# Mutating a helical minibinder against a DUF2799 protein

The starting design is a 67-residue minibinder that lays its second helix across its target, a DUF2799 domain-containing protein from Symbiopectobacterium. All structures and binding effects described here are computed, and none has been measured.

Starting design: QSEAEMQEQYNLVKRKLEKVRARKAAAEASGSGGAAARVAELEEEEELSEFELRLLEARMERSRRQQ

Target: MRFGYVLCLTLVLASCQISQTPSPERSHSLWYNMGLNDAMTGNVVKDNDALVEWSGDTAIDRSHYLRGYQDGQATLCHATQLEEWGKAGKDFPASCDGTENAEQLRQIWQKHAAQNY

The predicted pose of the binder on its target:
Amino acid sequence: MRFGYVLCLTLVLASCQISQTPSPERSHSLWYNMGLNDAMTGNVVKDNDALVEWSGDTAIDRSHYLRGYQDGQATLCHATQLEEWGKAGKDFPASCDGTENAEQLRQIWQKHAAQNY
Amino acid sequence: QSEAEMQEQYNLVKRKLEKVRARKAAAEASGSGGAAARVAELEEEEELSEFELRLLEARMERSRRQQ
Repeated sequence: MRFGYVLCLTLVLASCQISQTPSPERSHSLWYNMGLNDAMTGNVVKDNDALVEWSGDTAIDRSHYLRGYQDGQATLCHATQLEEWGKAGKDFPASCDGTENAEQLRQIWQKHAAQNY
Repeated sequence: QSEAEMQEQYNLVKRKLEKVRARKAAAEASGSGGAAARVAELEEEEELSEFELRLLEARMERSRRQQ
């Protein structure tokens, strides 16, 4: 057996695997982006059980999740966006129900949803 | 998710908020080195807990309207 040949092949494979990771684990940006995506897609805020189910880990980062959700709400929940959602035939986004102007936004959305049909 | 489950989540977040506010008041009163950084962390936690309560209130109100 060629001792040096086998060792070179093994080292190359081991080096690539070990040196390439940090794996994309539950970083602060991962939790923030999940919250942002939930709000931007109009989903209700996840509770802790839903976050555990999603991540497979009890060590959740709810603060970054909520920060992302808050920013997504602030981005989505405007008259122009809800007009577009109504025209597109999308349901009223649940993430906008917690806003100060939710009733006004719902009226705008409803007006344009009716025109789409 | 039932209204009872949403109410339970609301109560849990409300108790968390009360504890955060108590910890913030204690940090403000301590005057120790690092108190400003700890107060800033607790203010962020307070803000996010208040935000979560508003979301839960809106979900419970919407659920009642759909009955």

At the center of the interface, binder L48 rests against target S63, L66 and R67, binder F51 against target Y69, Q70 and Q73, and binder L55 against target V45 and Y69. Salt bridges join binder E44 and E52 to target R67 and R62, and binder R62 and R65 to target D97 and E103. Both chains have an R62 and an S63; mutations always refer to the binder. Each trial modifies the working design, the best one found so far.

## Trial 1: Q9W

Q: What does Q9W do in the binder's first helix?

A: It gives a predicted gain and enters the working design. The glutamine only grazes target D47 and R62, whereas tryptophan lies against the target loop at V45, K46 and D47. Its broad ring probably covers surface that glutamine leaves exposed.

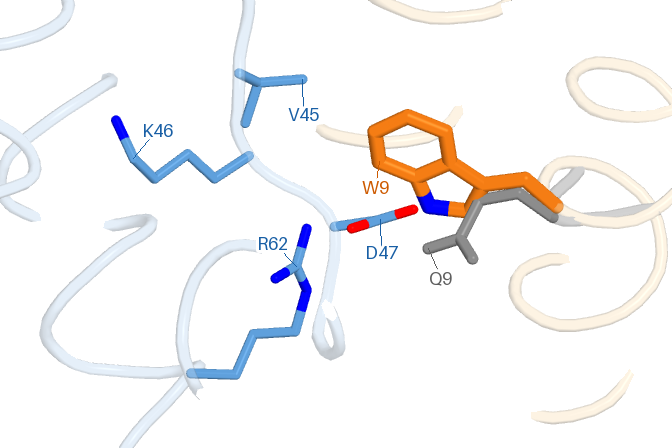
Q9W beside target V45, K46, D47 and R62, with the old side chain gray, the new one orange and target residues blue. In every panel, a dashed line is a polar contact in that particular model; the text goes by what most predictions agree on, which may be fewer bonds.

## Trial 2: E47L, L48Y, R62D

Q: How does the second helix respond to E47L, L48Y and R62D?

A: The predicted loss is large, and the mutations are dropped. Beforehand, binder E47 pairs with target R67, binder L48 nestles beside target L66, and binder R62 bridges to target D97. The variant cannot be placed reliably, so its contacts are unknown, though aspartate might repel D97 and tyrosine might crowd the leucine's site.

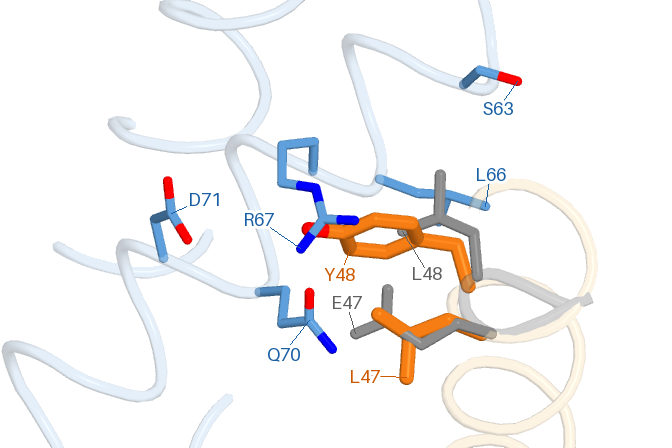
L48Y and E47L, overlaid on the earlier pose, with target S63, L66, R67, Q70 and D71.

## Trial 3: L48H, R62D

Q: What happens when L48H accompanies R62D?

A: The pair is computed to be strongly unfavorable and is set aside. No dependable binding arrangement emerges. Histidine puts a polar ring where leucine meets target L66, and aspartate reverses the charge facing target D97. Either could be responsible.

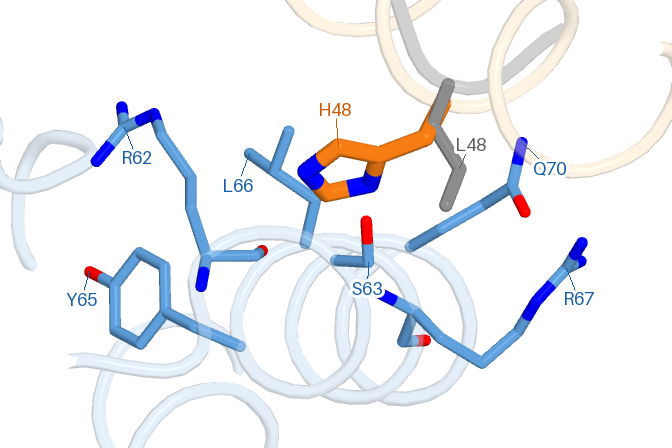
L48H, overlaid on the earlier pose, near target S63, L66 and R67.

## Trial 4: R59Y

Q: Does R59Y, on the second helix, make a difference?

A: Predicted binding is essentially unchanged, so arginine stays for now. Both side chains touch target V44. Tyrosine also reaches target D97 and hydrogen bonds to target Y69 and the V45 backbone, but these additional contacts bring no evident benefit.

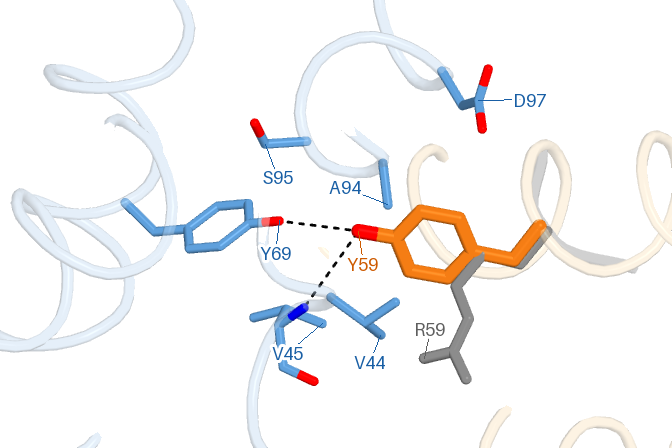
R59Y among target V44, V45, Y69 and D97.

## Trial 5: E47R, R59Y, S63V

Q: What about R59Y together with E47R and S63V?

A: This combination is predicted to boost binding, and all three are carried forward. Binder position 47 keeps its hydrogen bond to target Q70 but trades a salt bridge with target R67 for a like-charge encounter. Binder Y59 touches target V44 as arginine does, and position 63 makes no lasting contact in either form. Binder R62 gains packing against target A94, which may help, but the contacts do not clearly explain the result or single out a mutation.

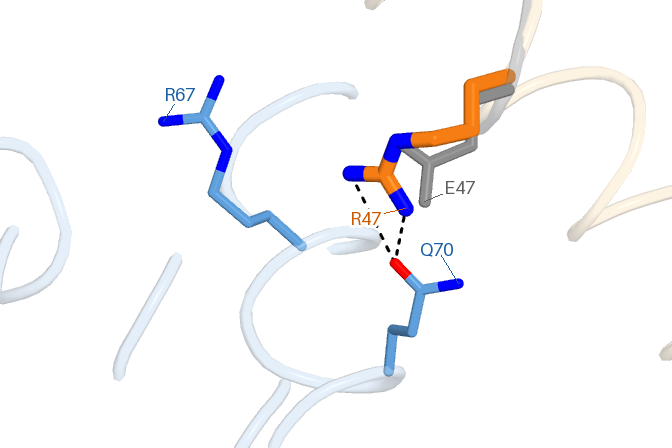
E47R next to target R67 and Q70.

## Trial 6: L48V

Q: What follows when L48V shortens a central side chain?

A: A large predicted loss follows, and leucine stays. Leucine spans target S63, L66 and R67, while valine reaches only L66. Farther along, binder A58 and R62 lose their packing against target D97 and A94. Since both side chains are hydrophobic, leucine's length and shape appear to matter; valine's lower helix propensity may also contribute.

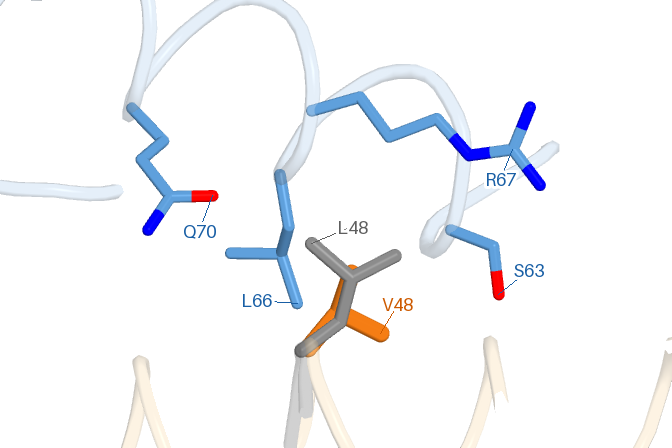
L48V facing target S63, L66, R67 and Q70.

## Trial 7: M6I, L55T

Q: How do M6I and L55T, one in each helix, affect the design?

A: They are computed to be favorable, and both join the working design. Binder position 6 has no persistent target contact before or after. At position 55, threonine retains leucine's contact with target V45 but gives up target Y69. These contacts offer no obvious explanation, and neither mutation is tested alone.

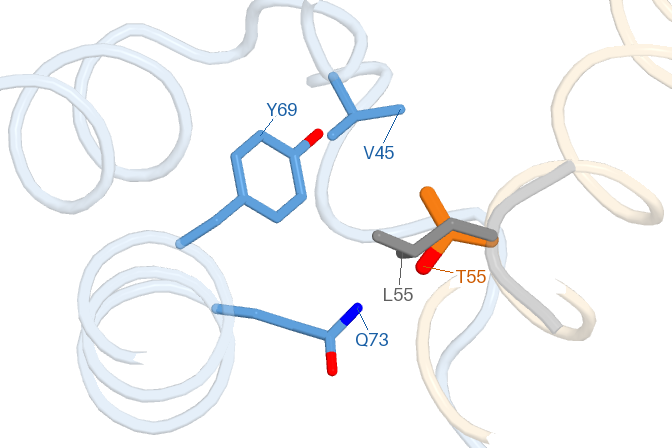
L55T with target V45, Y69 and Q73.

## Trial 8: L48Q, F51Y

Q: What comes of adding polar groups at the center with L48Q and F51Y?

A: They are predicted to diminish binding sharply and are not kept. The original leucine and phenylalanine cover the target helix from S63 to Q73, and the variant has no trustworthy placement. Glutamine is a plausible cause, since its amide would be a poor partner for hydrophobic target L66.

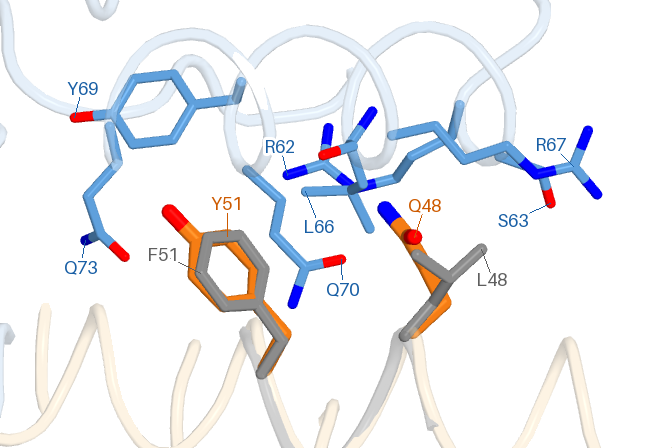
F51Y and L48Q, overlaid on the earlier pose, with target S63, L66, R67, Y69, Q70 and Q73.

## Trial 9: R65L

Q: What does R65L do near the binder's C-terminus?

A: It is computed to be about neutral, and the working design stands. Here arginine forms a salt bridge with target D97 while sitting near positive target R106; leucine holds no stable contact. Losing an attraction and a repulsion together may roughly balance out.

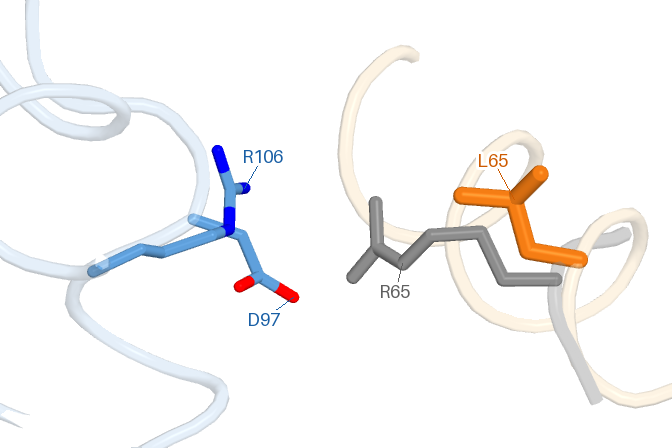
R65L near target D97 and R106.

## Trial 10: Q1H, W9M, R62Y

Q: How does the design fare with Q1H, W9M and R62Y?

A: It suffers a large predicted loss, so the set is discarded. In the working design, binder Q1 hydrogen bonds to target D47 and binder W9 covers the same loop, while binder R62 engages target A94, D97 and the F92 backbone. The variant's position is uncertain. Removing both the broad ring and the positive charge could weaken separate footholds at once.

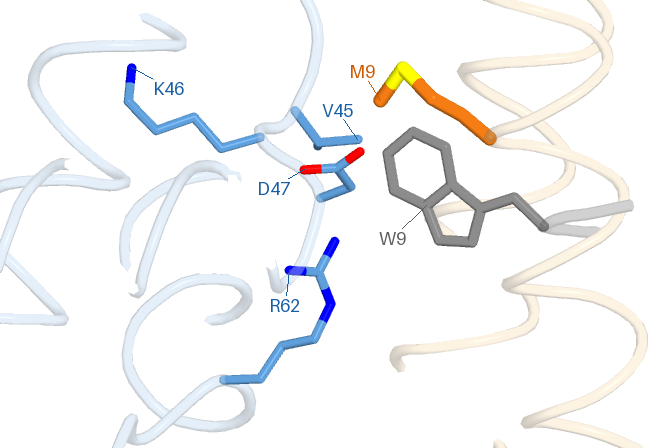
W9M beside target V45, K46, D47 and R62.

## Trial 11: W9A, F51N, R62E

Q: What is the effect of W9A, F51N and R62E?

A: Together they are computed to be highly unfavorable, and none is retained. No reliable complex is predicted. Alanine and asparagine remove the rings lying against target V45 to D47 and around target Y69, and glutamate would face negative target D97. Their individual effects cannot be separated.

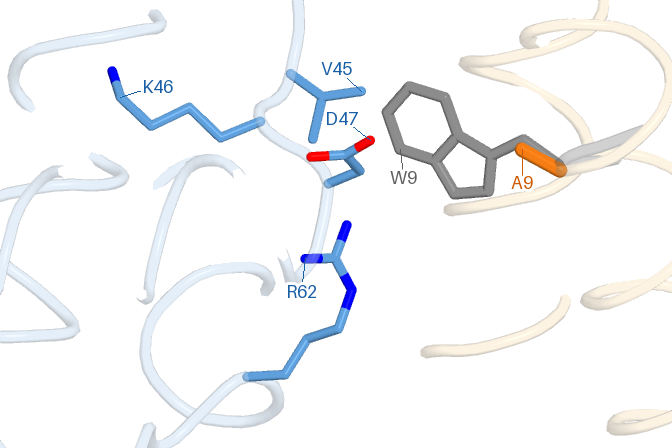
W9A, overlaid on the earlier pose, with target V45, K46, D47 and R62.

## Trial 12: Y59V

Q: What happens when Y59V exchanges a ring for a small branched side chain?

A: Predicted binding falls steeply, so tyrosine remains. Both residues touch target V44, but with valine, binder R62 loses its hydrogen bond to the target F92 backbone. Because arginine and tyrosine perform similarly in trial 4, this position may need a long side chain, or one more comfortable in a helix than valine.

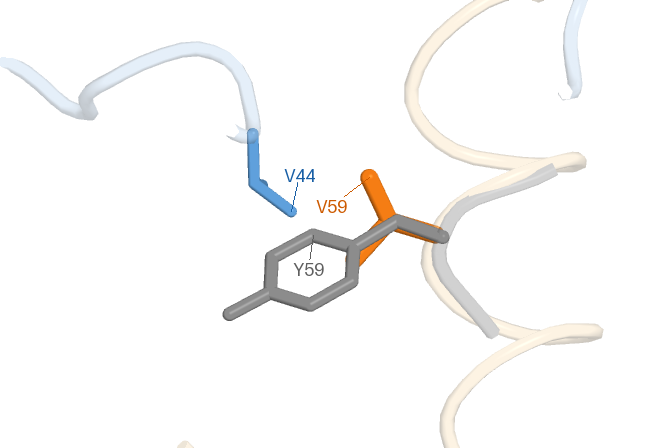
Y59V against target V44.

## Trial 13: R47L

Q: Does removing a charge with R47L change anything?

A: There is no appreciable predicted change, and arginine is retained. Leucine sheds both the hydrogen bond to target Q70 and the like-charge proximity to target R67, with nothing lasting in their place. The effects may cancel, or both may be minor.

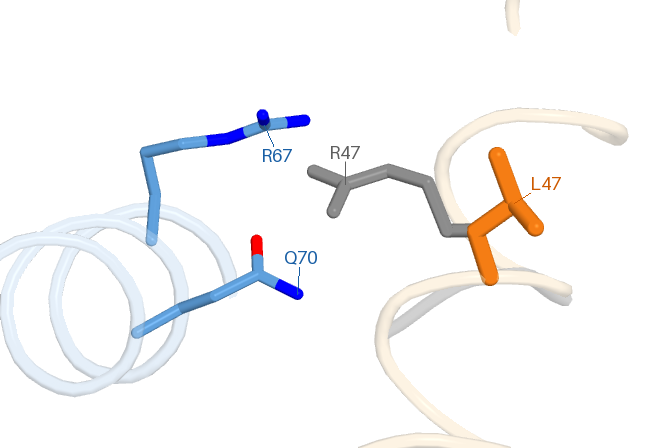
R47L alongside target R67 and Q70.

## Trial 14: F51Y

Q: What does F51Y do by itself?

A: Predicted binding holds about level, and phenylalanine stays. Either ring lies against target Y69, Q70 and Q73, and tyrosine adds a hydrogen bond to Q73 that may merely replace one with water. This tolerance points toward L48Q as the main problem in trial 8.

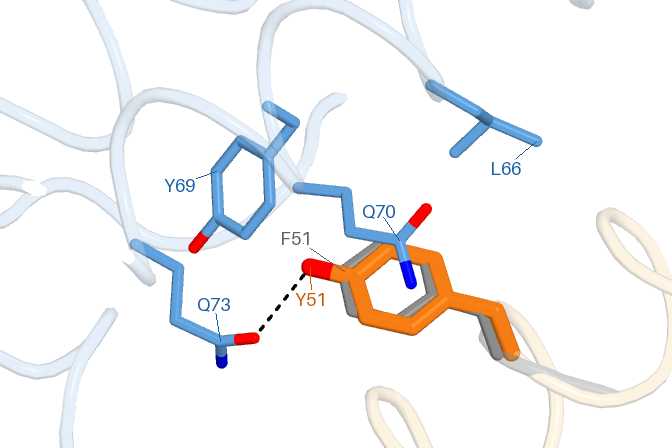
F51Y with target L66, Y69, Q70 and Q73.

## Trial 15: W9F, E28R, R38A

Q: How do W9F, E28R and R38A turn out?

A: They produce a large predicted loss and are left behind. Phenylalanine keeps target K46 and D47 but touches target R62 instead of V45. Binder Q1 loses its bond to target D47 and binder E44 its packing against target R67, although binder R62 gains packing against target D97. The smaller ring is a likely cause, but positions 28 and 38, which lack regular target contacts either way, could act indirectly.

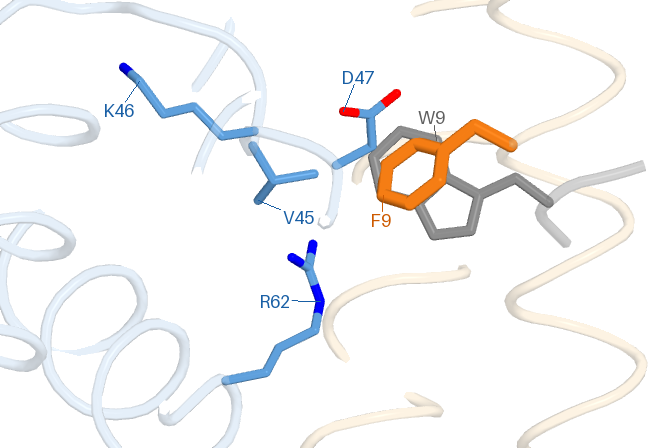
W9F near target V45, K46, D47 and R62.

## Trial 16: E44K, T55M, R65D

Q: What results from T55M plus the charge reversals E44K and R65D?

A: The set is predicted to diminish binding and is not adopted. Binder K44 merely brushes target R67, where glutamate makes a salt bridge, and binder D65 forfeits arginine's bridge to target D97. Methionine exchanges threonine's contact with target V45 for Y69, Q73 and G98, while binder R47 loses its bond to target Q70. Since R65L is tolerated, the broken bridge at position 65 alone seems an insufficient explanation.

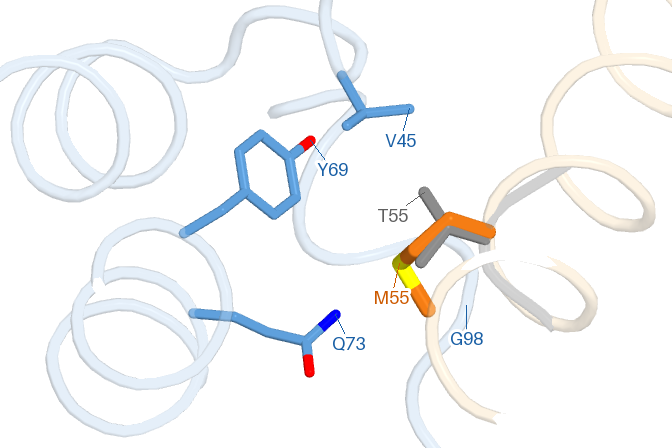
T55M among target V45, Y69, Q73 and G98.

## Trial 17: Q1N, R54K, R62F

Q: Where do Q1N, R54K and R62F take the design?

A: The outcome is a large predicted loss, leaving the working design unchanged. Binder N1 lacks glutamine's hydrogen bond to target D47, and position 54 has no sustained contact in either form. Binder F62 touches target D97 but loses arginine's salt bridge there, along with its contacts to target F92 and A94. Those missing polar interactions plausibly contribute.

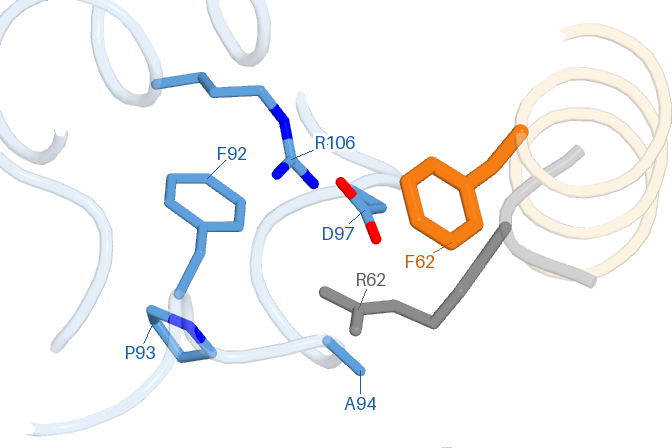
R62F with target F92, P93, A94, D97 and R106.

## Trial 18: A58N, R62V

Q: What do A58N and R62V, a helical turn apart, do together?

A: They are computed to be unfavorable and are not carried forward. Where alanine touches target D97, asparagine meets target G98 and T99 and hydrogen bonds to the G98 backbone. Valine only rests against D97, without arginine's polar bonds. Binder R65 gains a bridge to target E103, but binder Q1 and T55 lose their holds on target D47 and V45. The new contacts apparently fail to offset the losses.

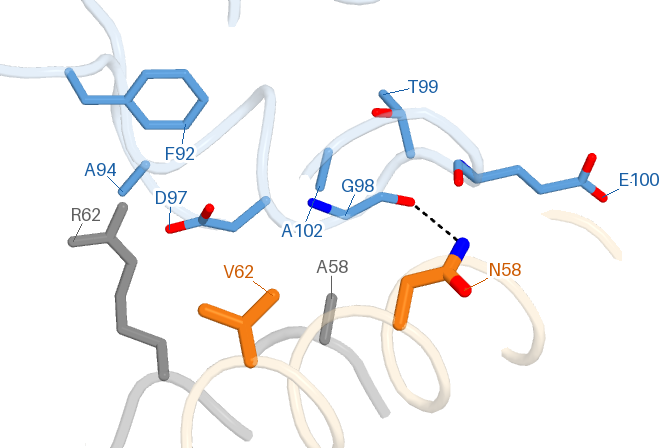
A58N and R62V near target F92, A94, D97, G98 and T99.

## The resulting design

The best design overall is the working design from trial 7, carrying M6I, Q9W, E47R, L55T, R59Y and S63V. It shows a large predicted gain over the start, with a confidently modelled interface.

Final sequence: QSEAEIQEWYNLVKRKLEKVRARKAAAEASGSGGAAARVAELEEEERLSEFELRTLEAYMERVRRQQ

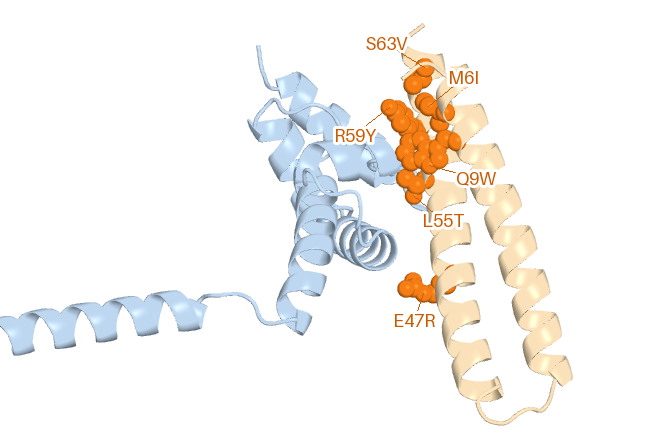
The whole final complex, with the target pale blue, the binder pale orange and side chains that differ from the start as orange spheres.

## What this target wants from a binder

The predictions favor a helix with well-fitted hydrophobic side chains, supported by a ring from the neighboring helix. Single mutations give the clearest evidence: binder position 9 favors tryptophan against target V45 to D47, position 48 favors leucine beside target L66, and position 59 accepts tyrosine or arginine against target V44. Position 51 takes phenylalanine or tyrosine. Threonine at position 55 fits beside target V45, though its own contribution is unresolved.

Around this center, the favored designs pair binder E44 and E52 with target R67 and R62, and binder R62 with target D97 and the F92 backbone. Every replacement of binder R62 accompanies a predicted loss, although always alongside other mutations, and E52 is untested. Binder positions 47 and 65 each tolerate leucine.

The predictions argue against valine at binder positions 48 and 59 and, less directly, against polar residues at 48, smaller side chains at 9, and charge reversals at 44 or 62. They also give little reason to add hydrogen bonds for their own sake, since the new ones at positions 51 and 59 leave computed binding about the same.